The starting design was a nanobody for which the model could find no convincing way to sit on its target, a type I restriction enzyme R protein N-terminal domain-containing protein from a marine sediment metagenome.

Target: MSNMETKEKDYYPIIQRTFVELFESKGLRAYFEITADKKFSNKLKSKISDYRHIIFYFLKDVAPDITGYIEKDGFTDFVIIEIKNEQIKLDHVYQARKYADLFEAKFAFLVYKK

Starting nanobody: QVQLVESGGGLVQAGGSLRLSCAVSGRTSGITSMGWFRQAPGKEREFVATILAIFDYPLYADSVKGRFTISRDTAKNMVFLQMNSLKIEDTALYYCAVLQGPVYVITVDPDDFDYWGQGTQVTVSS

Here is the predicted structure of the unmutated complex.
Amino acid sequence: MSNMETKEKDYYPIIQRTFVELFESKGLRAYFEITADKKFSNKLKSKISDYRHIIFYFLKDVAPDITGYIEKDGFTDFVIIEIKNEQIKLDHVYQARKYADLFEAKFAFLVYKK
Amino acid sequence: QVQLVESGGGLVQAGGSLRLSCAVSGRTSGITSMGWFRQAPGKEREFVATILAIFDYPLYADSVKGRFTISRDTAKNMVFLQMNSLKIEDTALYYCAVLQGPVYVITVDPDDFDYWGQGTQVTVSS
Repeated sequence: MSNMETKEKDYYPIIQRTFVELFESKGLRAYFEITADKKFSNKLKSKISDYRHIIFYFLKDVAPDITGYIEKDGFTDFVIIEIKNEQIKLDHVYQARKYADLFEAKFAFLVYKK
Repeated sequence: QVQLVESGGGLVQAGGSLRLSCAVSGRTSGITSMGWFRQAPGKEREFVATILAIFDYPLYADSVKGRFTISRDTAKNMVFLQMNSLKIEDTALYYCAVLQGPVYVITVDPDDFDYWGQGTQVTVSS
């Protein structure tokens, strides 16, 4: 089967910046990082408390493409973003939903770049 | 389960304006993305503009950026396309489409959208 001409990861920095701008335009402080390599910064980890620290054991082998959070008035809400360079499939939706549940994320986005 | 009815098409001179409307009815919960697509004779359907159900975040095809504006009225379940500075190459059958699901989906591919209207013809003359 043929190789794709454009890899999903080529869009990660553009999508990251776009989502920061989107949420900041709505008056929210936003932070997003690329997590496709399964590495999570201390900044991101510091926003996870209590019981939820265990989620990183489940994320050793899998991770969202981009993970972040939004803040307003002392409240923090998580956001996960999955990016696909192919036609939508049901498995993509389940994957995004799984990550949203693990992070207890307020928003889950599935982005198709064509 | 979702019905879409477009209106507002017609004949207009180049440089003119039209406003397309799409009435969305039925089981509308879970609609995450809405959009306008068009098909000229002998061509495939192409992306014109989409809008996320959250924050009303819009995306535009390069060919219409700065000239077309997508918007919606959530209370009335309406999606609009304001088309300004129309060109002859904008002549096409314009379709409204929506995508439902449990997550917000950003896509410009017509094949990803679940429900479609019948279309409204826009004809731009010189």

Every structure here, and every gain, loss or tie, came from computation rather than measurement. Residues are numbered sequentially along each chain, not by an antibody scheme. Each step mutated the incumbent, the best design up to that point.

We begin in CDR3 with G101->S. Predicted affinity stood above that of the starting design. The nanobody now had a pose, with its serine just grazing the target's helical V93. So light a touch hardly explains the gain; perhaps replacing a flexible glycine steadied the loop. This became the incumbent.

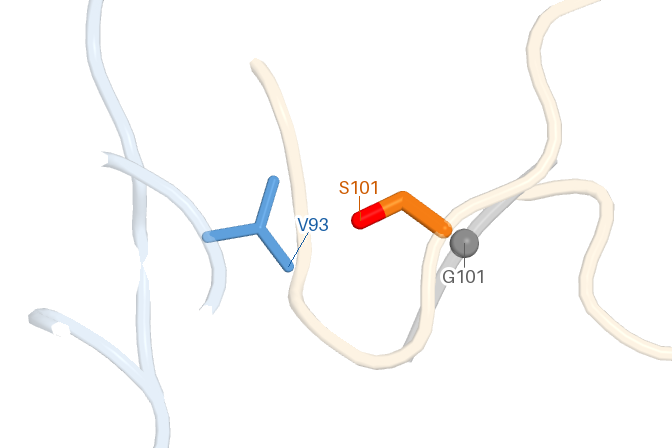
G101->S beside the target's V93, with the old side chain gray, the new one orange and target residues blue. In every panel, a dashed line is a polar contact in that particular model; the description keeps to bonds found in a majority of the models.

Next came L52->K and F55->Y, both in CDR2. The variant was predicted to bind far worse, and no reliable pose emerged. L52 had rested against the target's F109, and F55 against its L22, F23 and K26. A charge and a hydroxyl may both be unwelcome on this largely greasy surface, but their effects could not be separated.

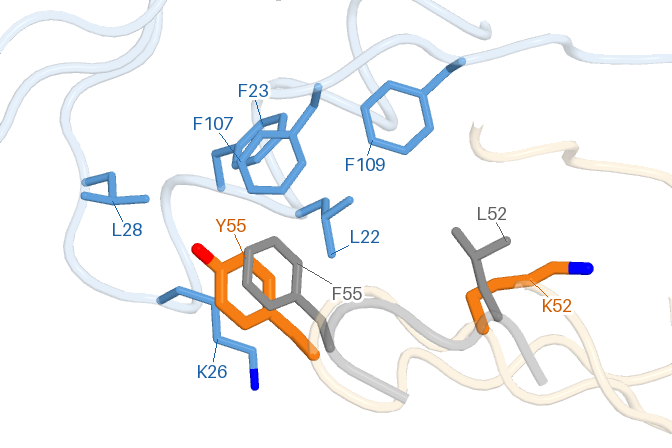
L52->K and F55->Y, with the target's L22, F23, K26, L28, F107 and F109.

Benchmarked against the incumbent, V108->L in CDR3 ranked about equally for predicted binding. Valine had leaned on the target's K114, whereas the longer leucine only brushed it. The extra carbon bought nothing here, and the incumbent stayed.

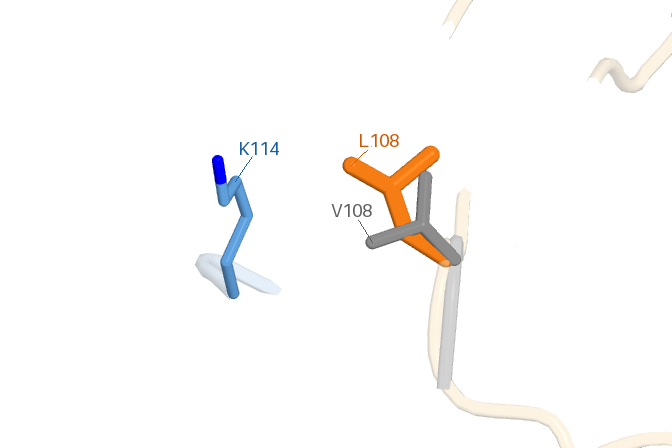
V108->L near the target's K114.

The CDR3 pair L99->I and D111->N was expected to improve binding. Position 99 had no lasting contact with the target before or after, and position 111 kept its backbone hydrogen bond to the target's Q87. The contacts therefore did not explain the gain, which might reflect loop shape or the removal of a negative charge. Both mutations were carried forward.

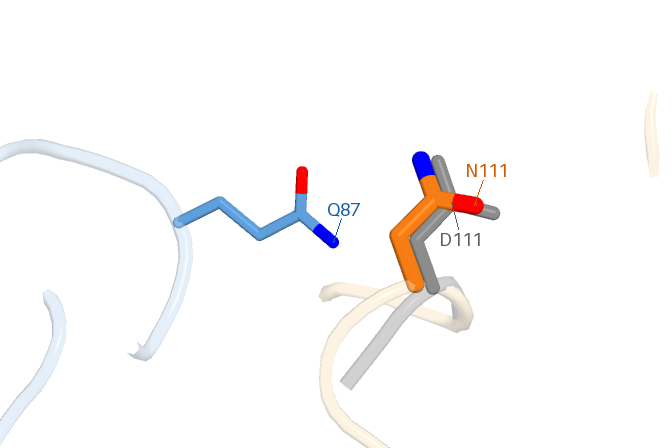
D111->N with the target's Q87.

Given Y104->W in CDR3, the model expected greatly diminished binding. The tyrosine had lain against the target's F107 and F109 while its backbone hydrogen-bonded to the backbone of A108 and L110, as one strand pairs with another. With tryptophan, the model could no longer place the nanobody. Plausibly the larger ring did not fit where that pairing held it.

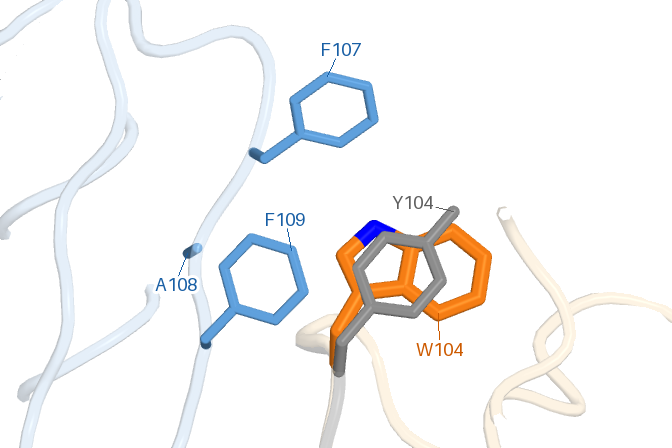
Y104->W with the target's F107, A108 and F109.

After Y57->H in CDR2 and D109->N in CDR3, predicted affinity stood roughly level with the incumbent's. Histidine touched the target's L22 as tyrosine had. Asparagine gave up the aspartate's salt bridge to the target's K114, while the nanobody's V108 gained contact with that lysine. Either the bridge was worth little or the changes offset each other. Neither mutation was kept.

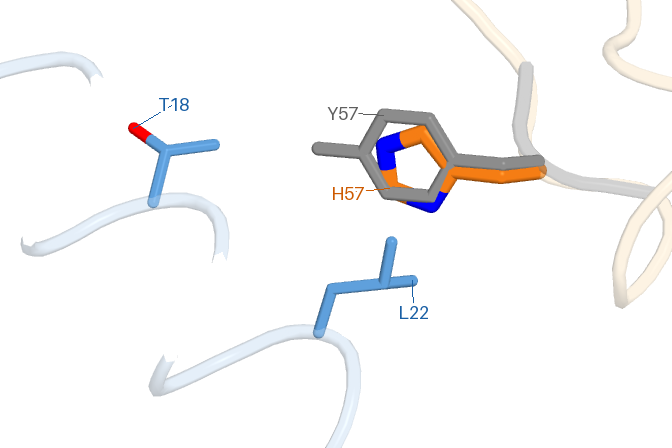
Y57->H with the target's T18 and L22.

The variant with I54->V and Y57->F, both in CDR2, bound the target better in the model. Valine retained isoleucine's contacts with the target's F107 and F109. Phenylalanine, lacking the hydroxyl, reached beyond L22 to F23 and K26 on the target's helix.

The neighbors shifted too. The nanobody's F55 left L22 for the target's L28 and F107 and made a backbone hydrogen bond to K26, while its Y104 lost touch with F107. Broader coverage of the helix may have helped, though neither mutation was isolated. The pair joined the incumbent.

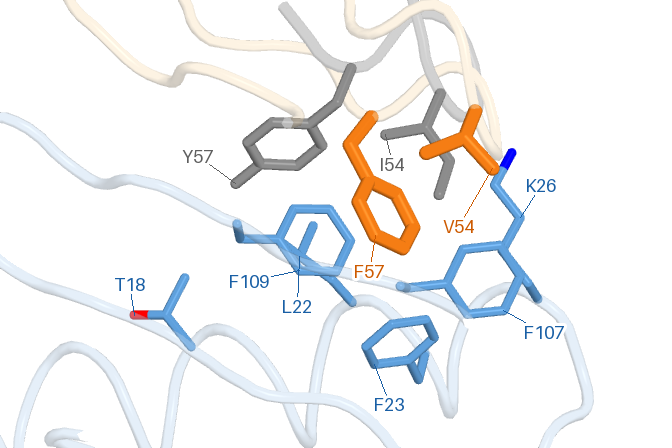
I54->V and Y57->F with the target's T18, L22, F23, K26, F107 and F109.

F57->R in CDR2, with Q100->A in CDR3, ranked below the incumbent for predicted binding. Arginine kept only the target's L22 from the phenylalanine's patch, and position 100 made no steady contact in either form. The nanobody's F55 traded the target's L28 and F107 for F19, L22 and F109, and its L52 came away from F109. The cost could have come from this repacking or from an indirect effect of the alanine.

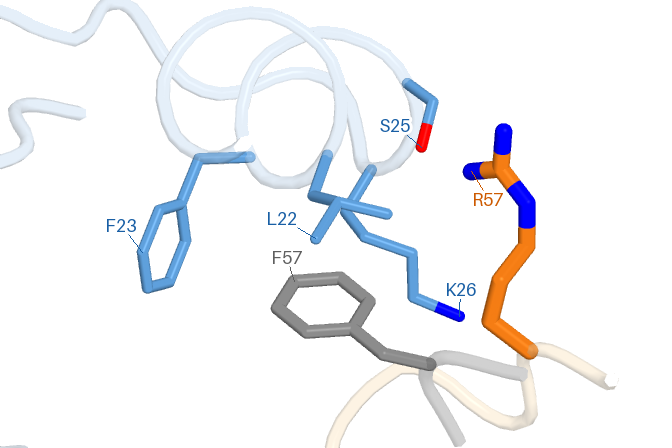
F57->R with the target's L22, F23, S25 and K26.

F57->R was then combined with V108->L in CDR3, and this pair was expected to improve binding. Arginine again gave up the target's F23 and K26 and kept L22, but it also hydrogen-bonded to S25. Its long stem and polar tip can serve both kinds of partner. Leucine reached the target's K114, which valine was not holding in this incumbent.

The nanobody's F55 again settled against the target's F19, L22 and F109, losing L28 and its bond to K26, and L52 again left F109. Leucine alone had been neutral earlier, and arginine had been in a losing pair, so the benefit seemed to depend on context. Both were carried forward.

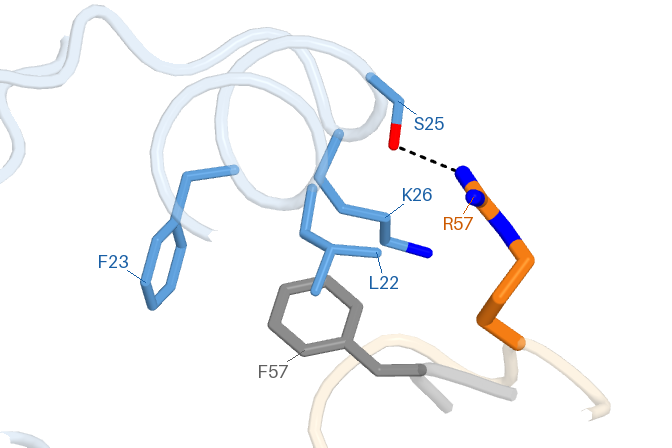
F57->R, as modelled in this step, with the target's L22, F23, S25 and K26.

With I106->V in CDR3, the model expected diminished binding. Both residues paired their backbone with the target's L110 and Y112 and pressed against V111. The partners were unchanged, so they offered no explanation, although a side chain one carbon shorter may have filled the space less well. Isoleucine stayed.

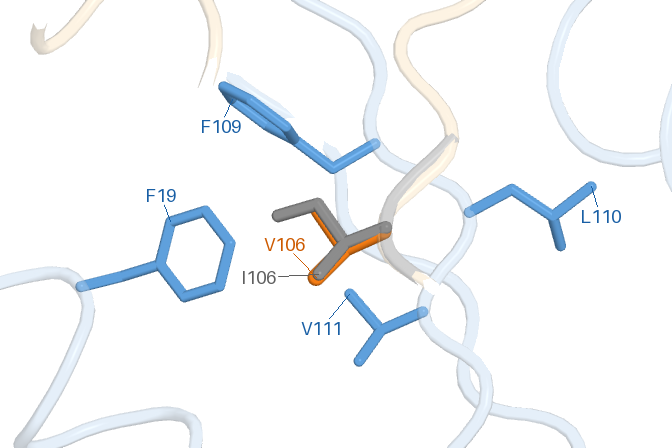
I106->V with the target's F19, F109, L110 and V111.

Predicted affinity after F55->I in CDR2 and P102->D in CDR3 stood far below the incumbent's, and the pose became uncertain. F55 had nestled among the target's F19, L22, F23 and F109. P102 had lain against the helical V93 and R97, with a backbone hydrogen bond to R97. Aspartate might seem a natural partner for that arginine, but this pair sacrificed both an aromatic ring and proline's rigidity.

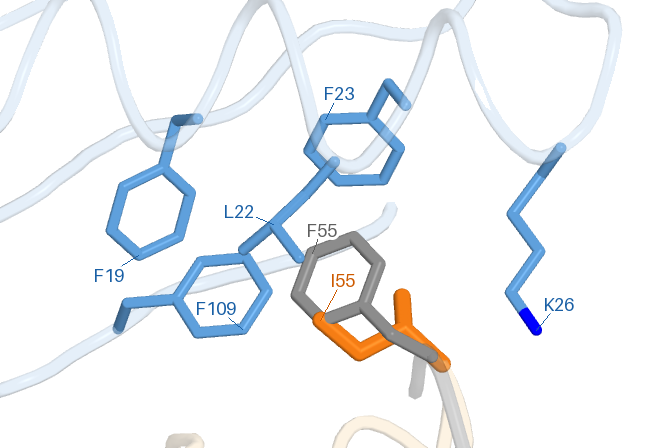
F55->I with the target's F19, L22, F23, K26 and F109.

The variant with F55->I and P102->I was also predicted to bind far worse. Again the model could not settle on a pose, so a hydrophobic residue facing the target's V93 and R97 was no rescue. The shared F55->I was a reasonable suspect, but both variants had also lost the proline.

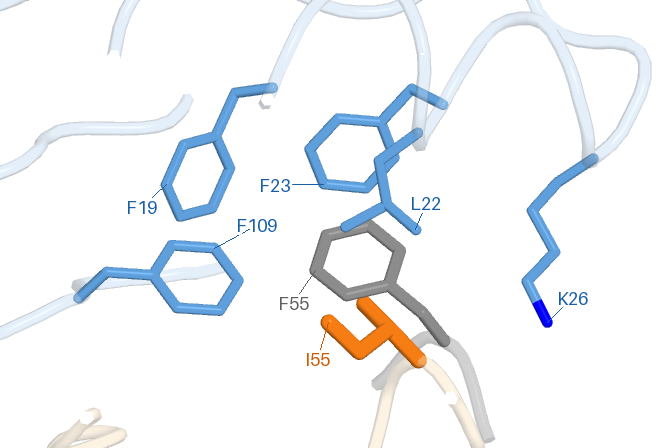
F55->I, from the variant with P102->I, with the target's F19, L22, F23, K26 and F109.

Against the incumbent, F55->L with T107->A in CDR3 ranked far lower for predicted binding. Here a pose survived. Leucine kept the target's L22, F23 and F109 and added a backbone hydrogen bond to K26, but no longer reached F19. Alanine still touched the target's Y112, as threonine had. The nanobody's L52 regained F109, while R57 lost its bond to S25. Leucine may have filled the aromatic cluster poorly, though the alanine could share the blame.

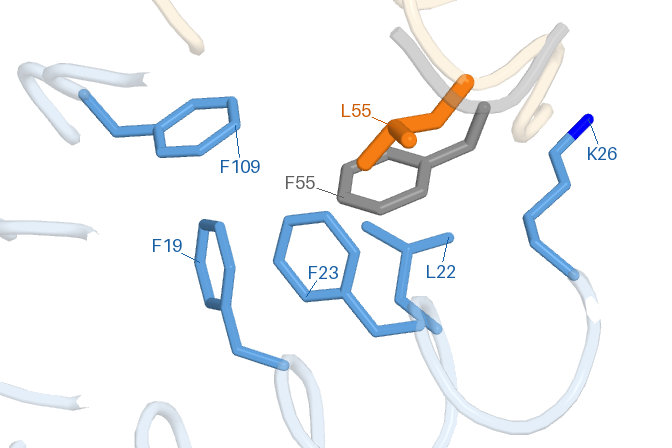
F55->L with the target's F19, L22, F23, K26 and F109.

I106->K and N111->Q, both in CDR3, were expected to weaken binding greatly, and left no trustworthy pose. I106 had paired with the target's strand and covered V111, while N111 had bonded through its backbone to Q87. Placing a charge against a hydrophobic strand seemed the likelier problem, but the glutamine was not tested alone.

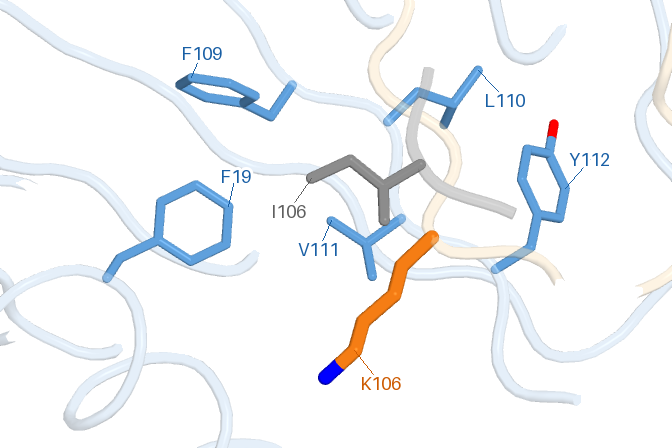
I106->K, with the variant laid onto the earlier design's pose, beside the target's F19, F109, L110, V111 and Y112.

Given V54->P in CDR2 and D112->Y in CDR3, the model expected much poorer binding. Proline still met the target's F107 and F109. Tyrosine lay against the target's Q87 and I88, but lacked the aspartate's hydrogen bond to the I88 backbone. Elsewhere, the nanobody's R57 lost S25, V103 lost L110 and N111 lost its bond to Q87. Either mutation might have strained the fit, since the losses spanned both loops.

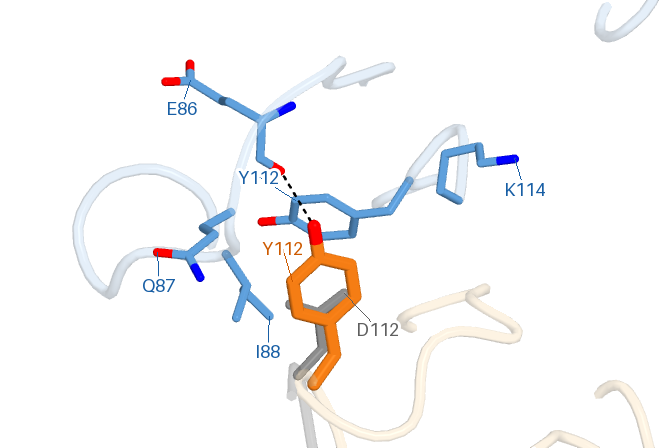
D112->Y with the target's E86, Q87, I88, Y112 and K114.

After F55->L with V105->T in CDR3, predicted affinity stood far below the incumbent's, with no dependable pose. V105 had sat among the target's I88, L110 and Y112. Threonine has nearly the same shape, but would bring a hydroxyl into that oily hollow. This may have compounded the loss of the ring at 55.

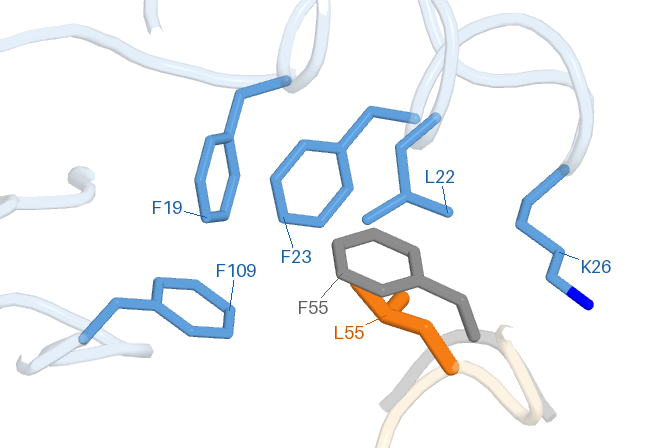
F55->L, from the variant with V105->T, with the target's F19, L22, F23, K26 and F109.

The V103->P variant, in CDR3, bound far worse in the model, which could not position it with confidence. Valine had bridged the target's helical A96 and R97 and its strand residues A108 and L110. Proline restricts the backbone and lacks an amide hydrogen, so it probably disturbed the neighboring strand pairing.

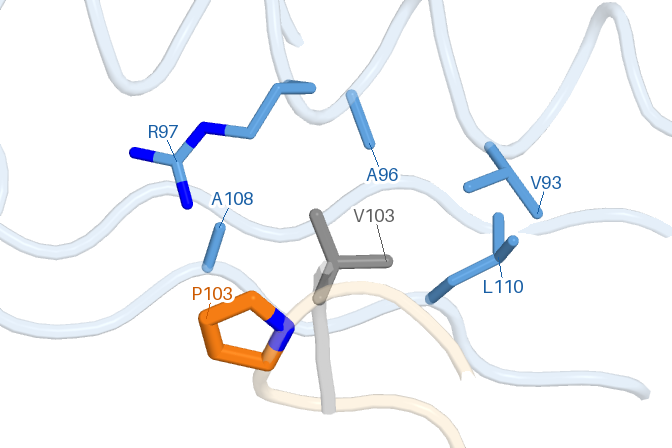
V103->P, with the variant laid onto the earlier design's pose, beside the target's V93, A96, R97, A108 and L110.

The best design overall was therefore the one made by F57->R with V108->L. Relative to the start, it carried I54->V, Y57->R, L99->I, G101->S, V108->L and D111->N. It was predicted to bind far better, through a confidently modelled interface.

Final nanobody: QVQLVESGGGLVQAGGSLRLSCAVSGRTSGITSMGWFRQAPGKEREFVATILAVFDRPLYADSVKGRFTISRDTAKNMVFLQMNSLKIEDTALYYCAVIQSPVYVITLDPNDFDYWGQGTQVTVSS

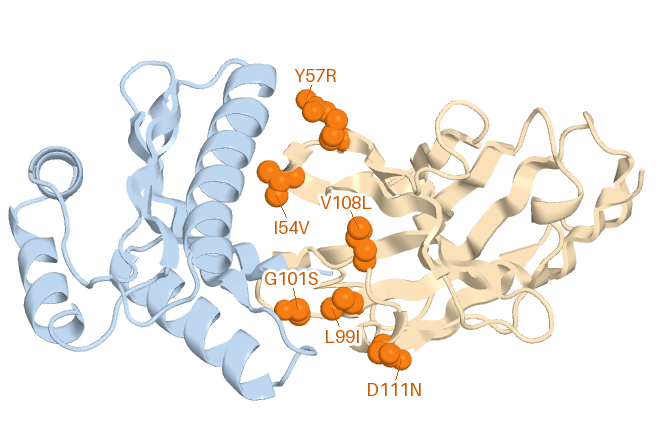
The whole final complex, with the target pale blue, the nanobody pale orange and side chains that differ from the start as orange spheres.

So what does this target want? Above all, the predictions favor a CDR3 that runs along its strand from A108 to Y112, paired through the backbones of the nanobody's Y104 and I106. Single mutations supported tyrosine over tryptophan at 104, isoleucine over valine at 106, and valine over proline at 103. Serine was preferred to glycine at 101. Paired mutations more tentatively supported keeping P102, a nonpolar V105, and D112 for its bond to the target's I88 backbone.

In CDR2, the predictions favor phenylalanine at 55, among the target's F19, L22, F23 and F109, with a small hydrophobic residue at 54. Every replacement of F55 fared far worse, though always alongside another mutation. The edges were more forgiving, with R57 reaching the target's S25 and L108 reaching its K114 as a favorable combination. The changes to avoid, on these predictions, are charged or polar groups on the hydrophobic patches, extra bulk at 104, and new prolines in the contacting loops.